Point mutations in a nanobody modelled against a 2Fe-2S ferredoxin-type protein

The target is a 2Fe-2S ferredoxin-type domain-containing protein.

Target sequence: MARLIITSDDEQQEFELEDNSSIIDPCESAGIPFACTEGVCGTCVIEVLEGQDSLSDFTEEEKDFLGEPEDSIERLACQCRIKDGCVKITF

Starting nanobody, numbered sequentially along the chain: QVQLQESGGGLVQAGGSLRLSCTTSGRTDDIWVLSWFRQAPGEEREFVGAWNARRGNIRYADSVKGRFTISRDNAKNTFYLQMNSLKTEDTAVYYCAALVLSHRNDPGGRELYWGQGTQVTVSS

The two are predicted to dock like this:
Amino acid sequence: MARLIITSDDEQQEFELEDNSSIIDPCESAGIPFACTEGVCGTCVIEVLEGQDSLSDFTEEEKDFLGEPEDSIERLACQCRIKDGCVKITF
Amino acid sequence: QVQLQESGGGLVQAGGSLRLSCTTSGRTDDIWVLSWFRQAPGEEREFVGAWNARRGNIRYADSVKGRFTISRDNAKNTFYLQMNSLKTEDTAVYYCAALVLSHRNDPGGRELYWGQGTQVTVSS
Repeated sequence: MARLIITSDDEQQEFELEDNSSIIDPCESAGIPFACTEGVCGTCVIEVLEGQDSLSDFTEEEKDFLGEPEDSIERLACQCRIKDGCVKITF
Repeated sequence: QVQLQESGGGLVQAGGSLRLSCTTSGRTDDIWVLSWFRQAPGEEREFVGAWNARRGNIRYADSVKGRFTISRDNAKNTFYLQMNSLKTEDTAVYYCAALVLSHRNDPGGRELYWGQGTQVTVSS
């Protein structure tokens, strides 16, 4: 099982997910906007506070929009899968 | 917090050009992403292009790549969609949208704001 922690202002929500799961559903439940889920629109952008290594590798869509992974704490939530461990994000 | 107003739509013949404007006001420094979308009657909203305000990079949908260009005029708080080589398939209401993320200290700033839309009609 993996843990996803989503913070917004003073609120924090935790989700338990199967390893290698999409994070779209918990992110949408927490209020992250998804104008698309194809990684093309950029509306689902998030900042990763902890656990970047527990998220899937950047997709080509993410690299095109956000830049190289070494220089960015931003991800597109619609492109992310949580591999294992614990990930903490904000939006 | 952020208000968006589109303008520049109208009727144009296929092969023609239009320039849409999106004027932003309010907490515009907090805009993370500015996007253009379009929606034809009876269809789902379609992504057109986006500008990442933090990095300055721009991305387009494949269906418009090479024909549409996003630009900005910071002095006027205005973002543009230049539409060239228009096709009848481009007929839609065009919306600009702003993603405002103030995840630290700005309550209510974590929303996707939409303009009212501007109609573009491309006749053959």

Structures and outcomes alike come from a model's prediction of the interface, with nothing measured in the laboratory.

Trial 1 makes the mutation D106→N in the binder's CDR3, and the variant ranks about level with the start. The amide removes a negative charge while keeping the side chain's shape, but N106 forms no lasting contact with the target. The starting nanobody, which the model cannot dock reliably, remains the working design.

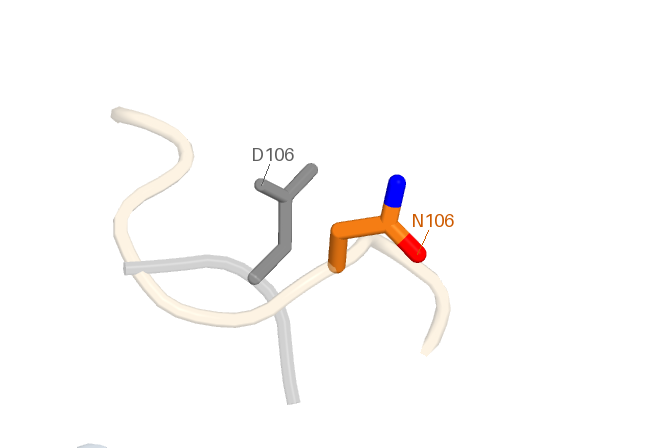
Binder mutation D106→N, with the old side chain gray and the new one orange; target residues, blue in close-ups, are too distant to appear here. In every panel, a dashed line is a polar contact in that particular model; the text follows the consensus of the predictions, so the two can differ.

Trial 2 tests H103→N, also in CDR3, and is predicted to be neutral. The smaller polar side chain that replaces the imidazole finds no consistent partner on the target.

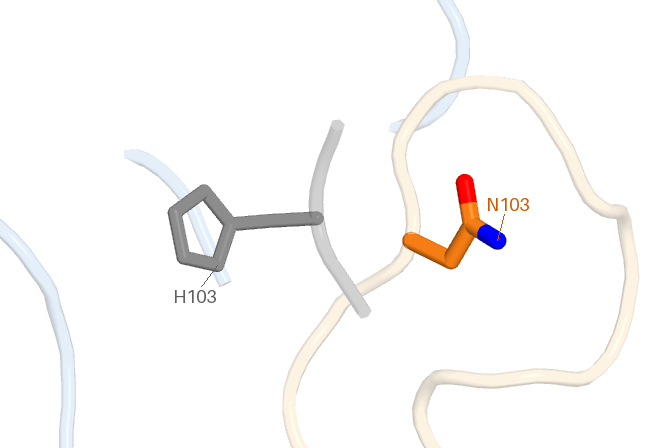
Binder mutation H103→N, with the old binder overlaid on the new pose and no target residue near enough to draw.

In trial 3, P107→Q leaves the modelled interface about as it was. Replacing proline can free the CDR3 backbone, and glutamine can form hydrogen bonds, but Q107 does not settle against any target residue.

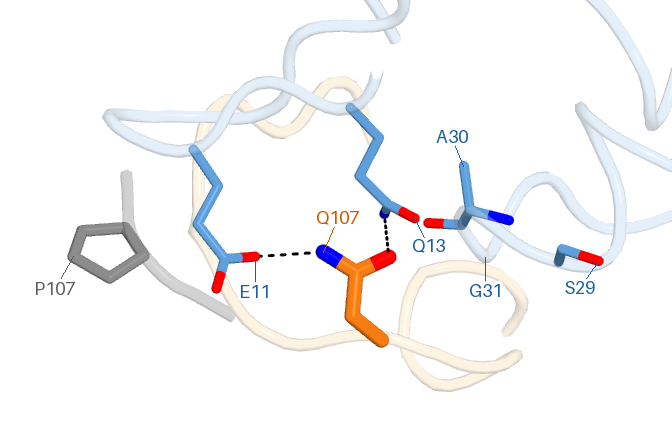
Binder mutation P107→Q near target E11, Q13, S29, A30 and G31, with the old binder overlaid on the new pose.

Trial 4 introduces H103→R, which performs much like the working design in silico. Despite its length and positive charge, the arginine makes no persistent contact with this acidic target.

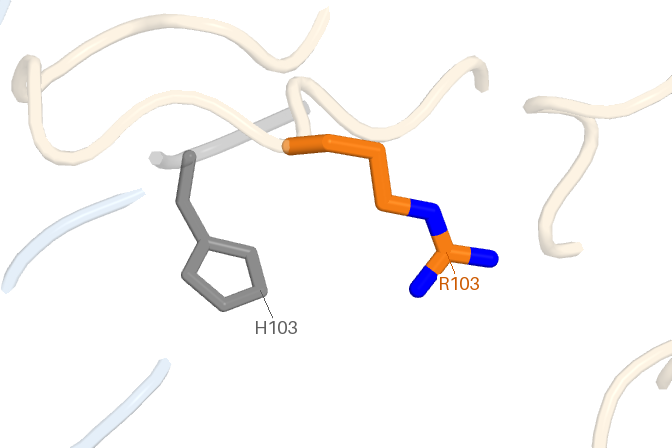
Binder mutation H103→R, with the old binder superposed on the new pose and no target residue in drawing range.

In trial 5, P107→L has no appreciable effect on the ranking. L107 hydrogen-bonds to target D9, a loop residue, but does so through its backbone, so the contact says little about the value of a hydrophobic side chain here. Proline is retained.

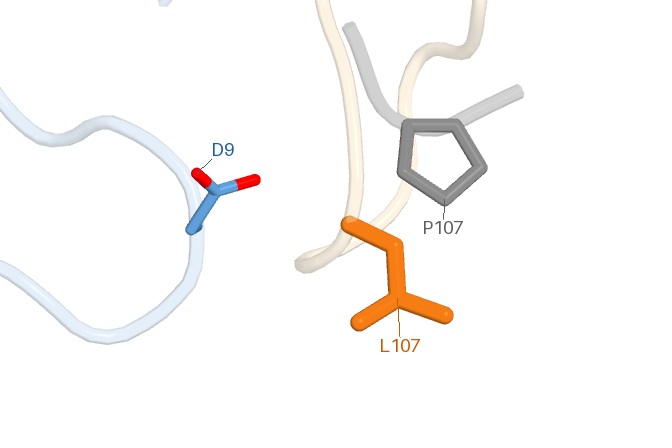
Binder mutation P107→L beside target D9, with the old binder overlaid on the new pose.

Trial 6 places N57→Y in CDR2 and is predicted neither to stabilize nor to destabilize the complex. The tyrosine lies against the helical target residues D64 and F65 and hydrogen-bonds to their backbone. These contacts look reasonable and do not explain the lack of a gain. The mutation is not carried forward.

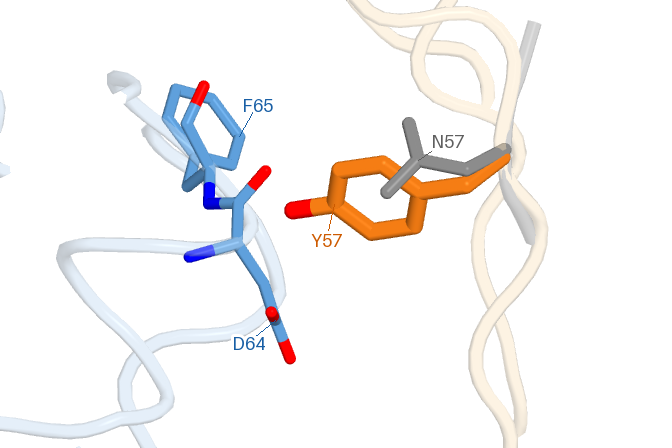
Binder mutation N57→Y beside target D64 and F65, with the old binder superposed on the new pose.

Trial 7, R55→L in CDR2, ranks alongside the working design. A charged side chain becomes a hydrophobic one, but the binder's placement is uncertain with either residue, so their contacts cannot be compared.

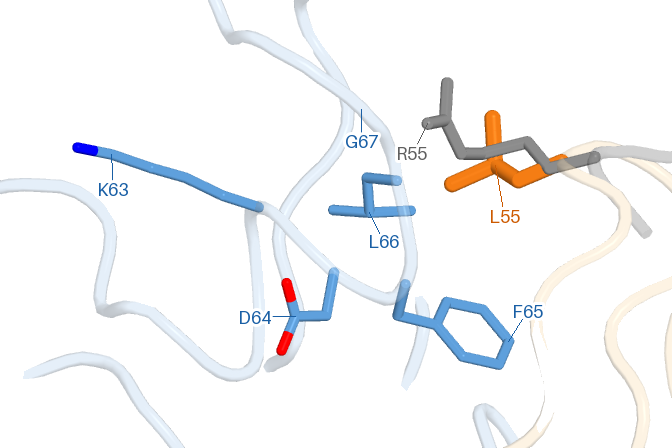
Binder mutation R55→L with target K63 through G67, the old binder overlaid on the new pose.

In trial 8, L112→I in CDR3 makes little predicted difference. The exchange preserves size and hydrophobicity while moving the branch point toward the backbone, and the model still finds no dependable way to dock the binder.

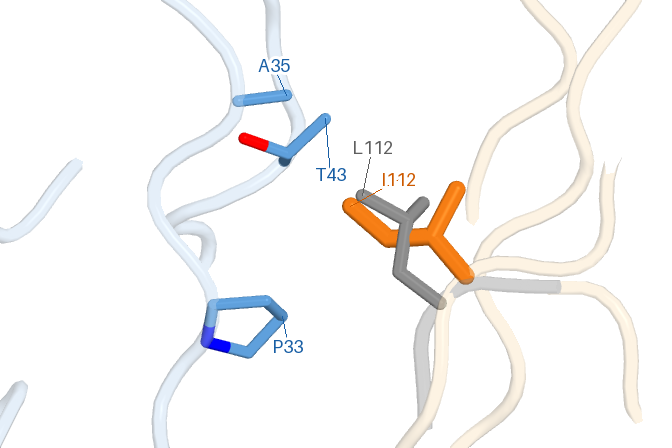
Binder mutation L112→I with target P33, A35 and T43.

Trial 9 tests R55→H, and the modelled interface neither improves nor deteriorates. With a shorter, mostly uncharged ring in place of arginine, the binder's orientation remains unresolved.

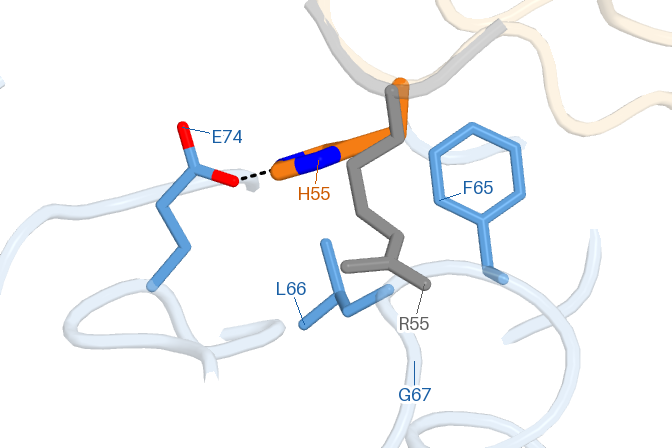
Binder mutation R55→H with target F65, L66, G67 and E74.

In trial 10, H103→L is predicted to be harmless but brings no benefit. Leucine, like asparagine and arginine before it, has no regular contact with the target. That polar, charged and hydrophobic replacements all behave alike suggests that position 103 contributes little in this background. The working design is still the starting sequence.

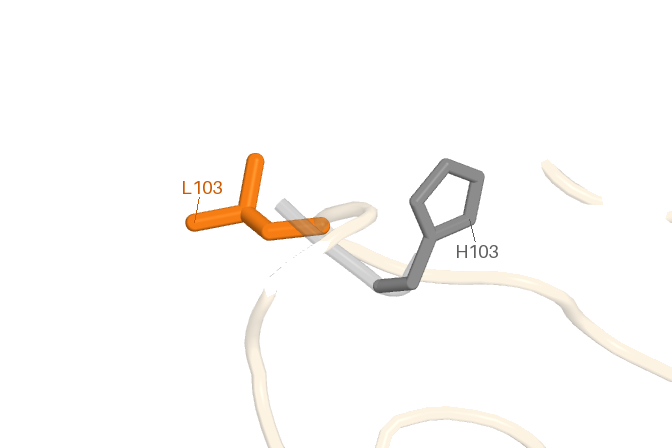
Binder mutation H103→L, with the old binder overlaid on the new pose and no target residue close enough to show.

Trial 11 introduces G109→R in CDR3, and the modelled interface improves. Whereas the glycine version has no reliable placement, R109 forms a salt bridge with target D9. Pairing a long cationic side chain with this acidic loop plausibly anchors CDR3, although the loss of glycine's flexibility may also contribute. The variant becomes the working design.

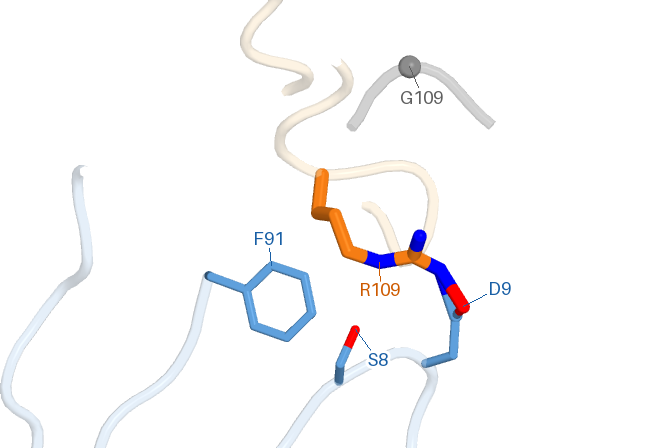
Binder mutation G109→R with target S8, D9 and F91, the old binder superposed on the new pose.

Trial 12 adds R110→N at the next position and outperforms the working design in silico. Binder R110 rests against target E47 and F91 and forms salt bridges with target E47 and E74. N110 gives up those charge pairs and instead hydrogen-bonds to the backbone of target T43, in a loop, and V45, in a strand. A likely reading is that the short amide fits close to the target's main chain, where well-aligned hydrogen bonds are worth more than salt bridges made by a long, mobile side chain. N110 is carried forward with R109.

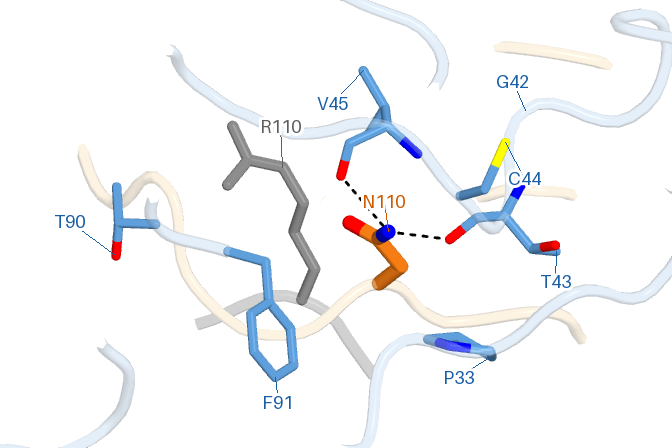
Binder mutation R110→N among target P33, G42, T43, C44, V45, T90 and F91.

In trial 13, W32→F in CDR1 ranks far better than the working design. The tryptophan contacts target V45 and the helical residues F65 and L66, while the smaller phenylalanine keeps V45 and F65 and lets go of L66. New hydrogen bonds appear elsewhere: binder R55 reaches the backbone of target F65, and the backbone of binder G108 engages target D9, including its main chain. The bulky indole may hold the surfaces slightly apart, whereas a phenyl ring could cover the hydrophobic patch and still let CDR2 and CDR3 close in. F32 joins the working design.

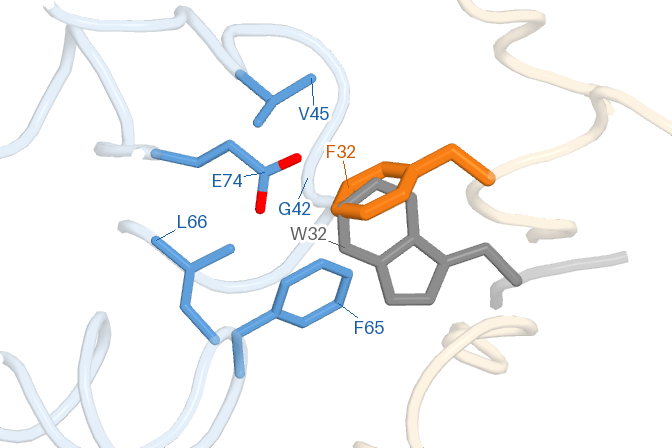
Binder mutation W32→F with target G42, V45, F65, L66 and E74.

Trial 14 makes the mutation R55→N, with essentially no change in rank. R55 hydrogen-bonds to the backbone of target F65 and lies along L66 and G67, whereas N55 loses that packing and bonds to the backbone of both F65 and L66. Elsewhere, binder F32 gains contact with target L66, binder L99 meets target V45, and binder N57 bonds to the backbone of target F65, while binder R59 parts from target V40. The gains and losses appear to offset one another, and the working design keeps R55.

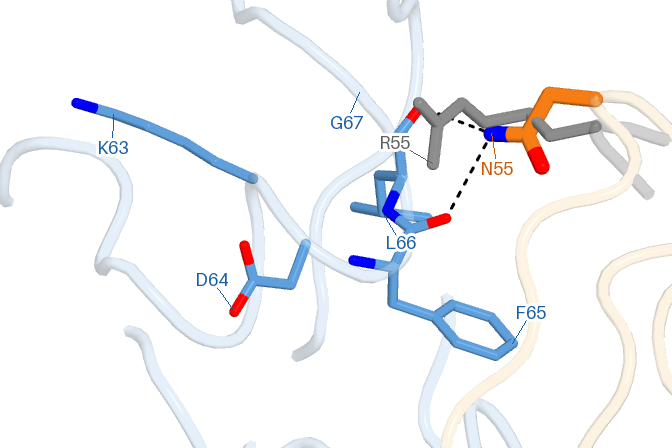
Binder mutation R55→N beside target K63, D64, F65, L66 and G67.

In trial 15, F32→I is predicted to destabilize the complex. Phenylalanine sits against both target V45 and F65, but isoleucine only grazes V45, and binder N110 loses its hydrogen bond to the backbone of that same valine. Hydrophobicity alone thus seems insufficient. Taken with the tryptophan result, this points to a site that suits a flat ring of intermediate size, and F32 is retained.

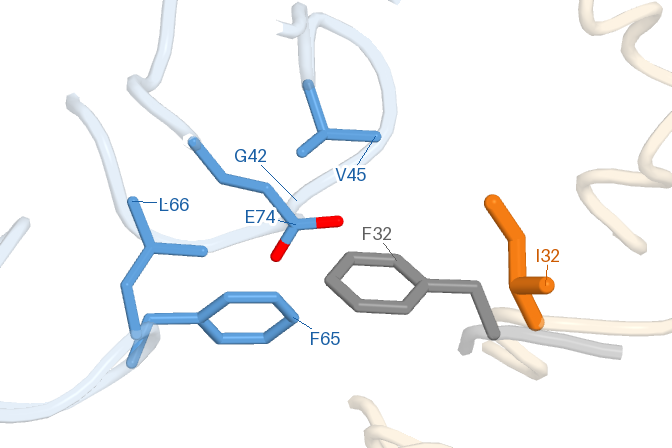
Binder mutation F32→I with target G42, V45, F65, L66 and E74.

Trial 16 tests L101→G in CDR3, and the modelled interface deteriorates. L101 makes only a glancing contact with target V45, and glycine has no stable contact at all. The larger losses are indirect: binder F32 separates from target F65, and the hydrogen bonds between binder G108 and target D9 disappear. The leucine may support the shape of the binding loops, which a flexible residue with no side chain would do poorly. L101 stays in place.

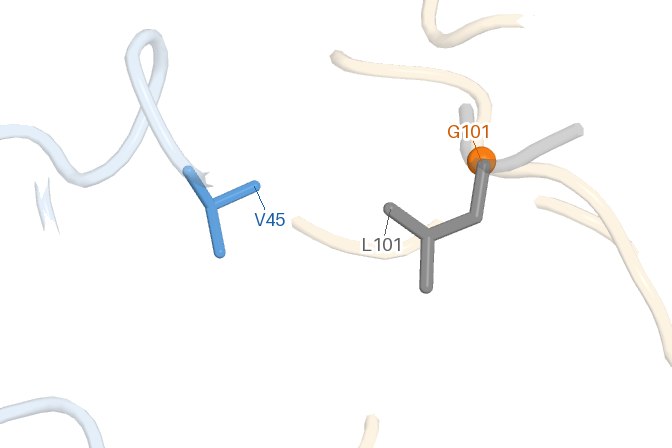
Binder mutation L101→G beside target V45.

The best design of the series is W32→F + G109→R + R110→N. It ranks far better than the start, and its interface is predicted with moderate confidence.

Final sequence: QVQLQESGGGLVQAGGSLRLSCTTSGRTDDIFVLSWFRQAPGEEREFVGAWNARRGNIRYADSVKGRFTISRDNAKNTFYLQMNSLKTEDTAVYYCAALVLSHRNDPGRNELYWGQGTQVTVSS

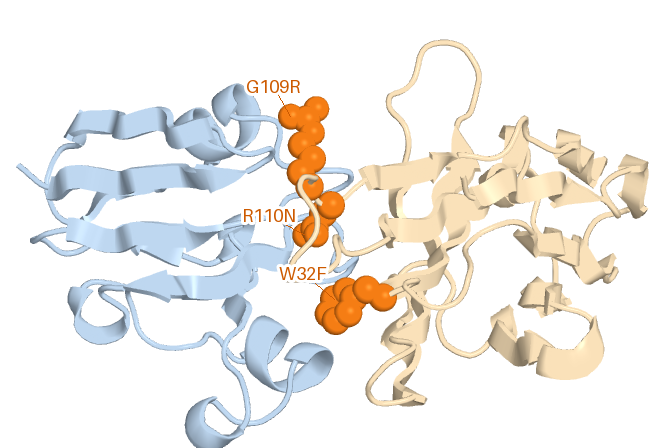
The whole final complex, with the target pale blue, the binder pale orange and the side chains from W32→F + G109→R + R110→N as orange spheres.

The predictions favor a binder that covers target V45 and F65 with a medium-sized aromatic side chain. Phenylalanine at binder position 32 gives the largest gain and outranks both the bulkier tryptophan and the aliphatic isoleucine. Around it, binder V33 and N52 also lean on target F65, and the polar CDR2 residues N52, R55 and N57 hydrogen-bond to the target backbone at D64 or F65. Position 55 accepts arginine or asparagine, both of which supply such a bond. Binder R54 adds a salt bridge to target E74.

In CDR3, the predictions favor arginine at 109, which pairs with target D9 and rests on target F91, together with a backbone at G108 that can also reach D9. At 110 they prefer a short neutral amide, which in the final model bonds to the main chain of target V45 and touches target F91. Further packing comes from binder L99 and L112 against target T43, binder R59 against target V40, and the framework aromatics F37, F47 and W114 over the target loop residues A35, V40 and C41. These supporting contacts are seen in the final model, but no trial establishes their individual worth.

The predictions argue against making position 32 larger or smaller than phenylalanine, keeping arginine at 110 merely because the target is acidic, and reducing L101 to glycine because it seems to touch so little. Mutations at 103, 106 and 107 offer no predicted benefit, though they are tested only in the poorly docked starting design. Overall, the favored binder combines a well-fitted ring at 32, a positive charge directed at target D9, and polar side chains that reach the target's exposed backbone.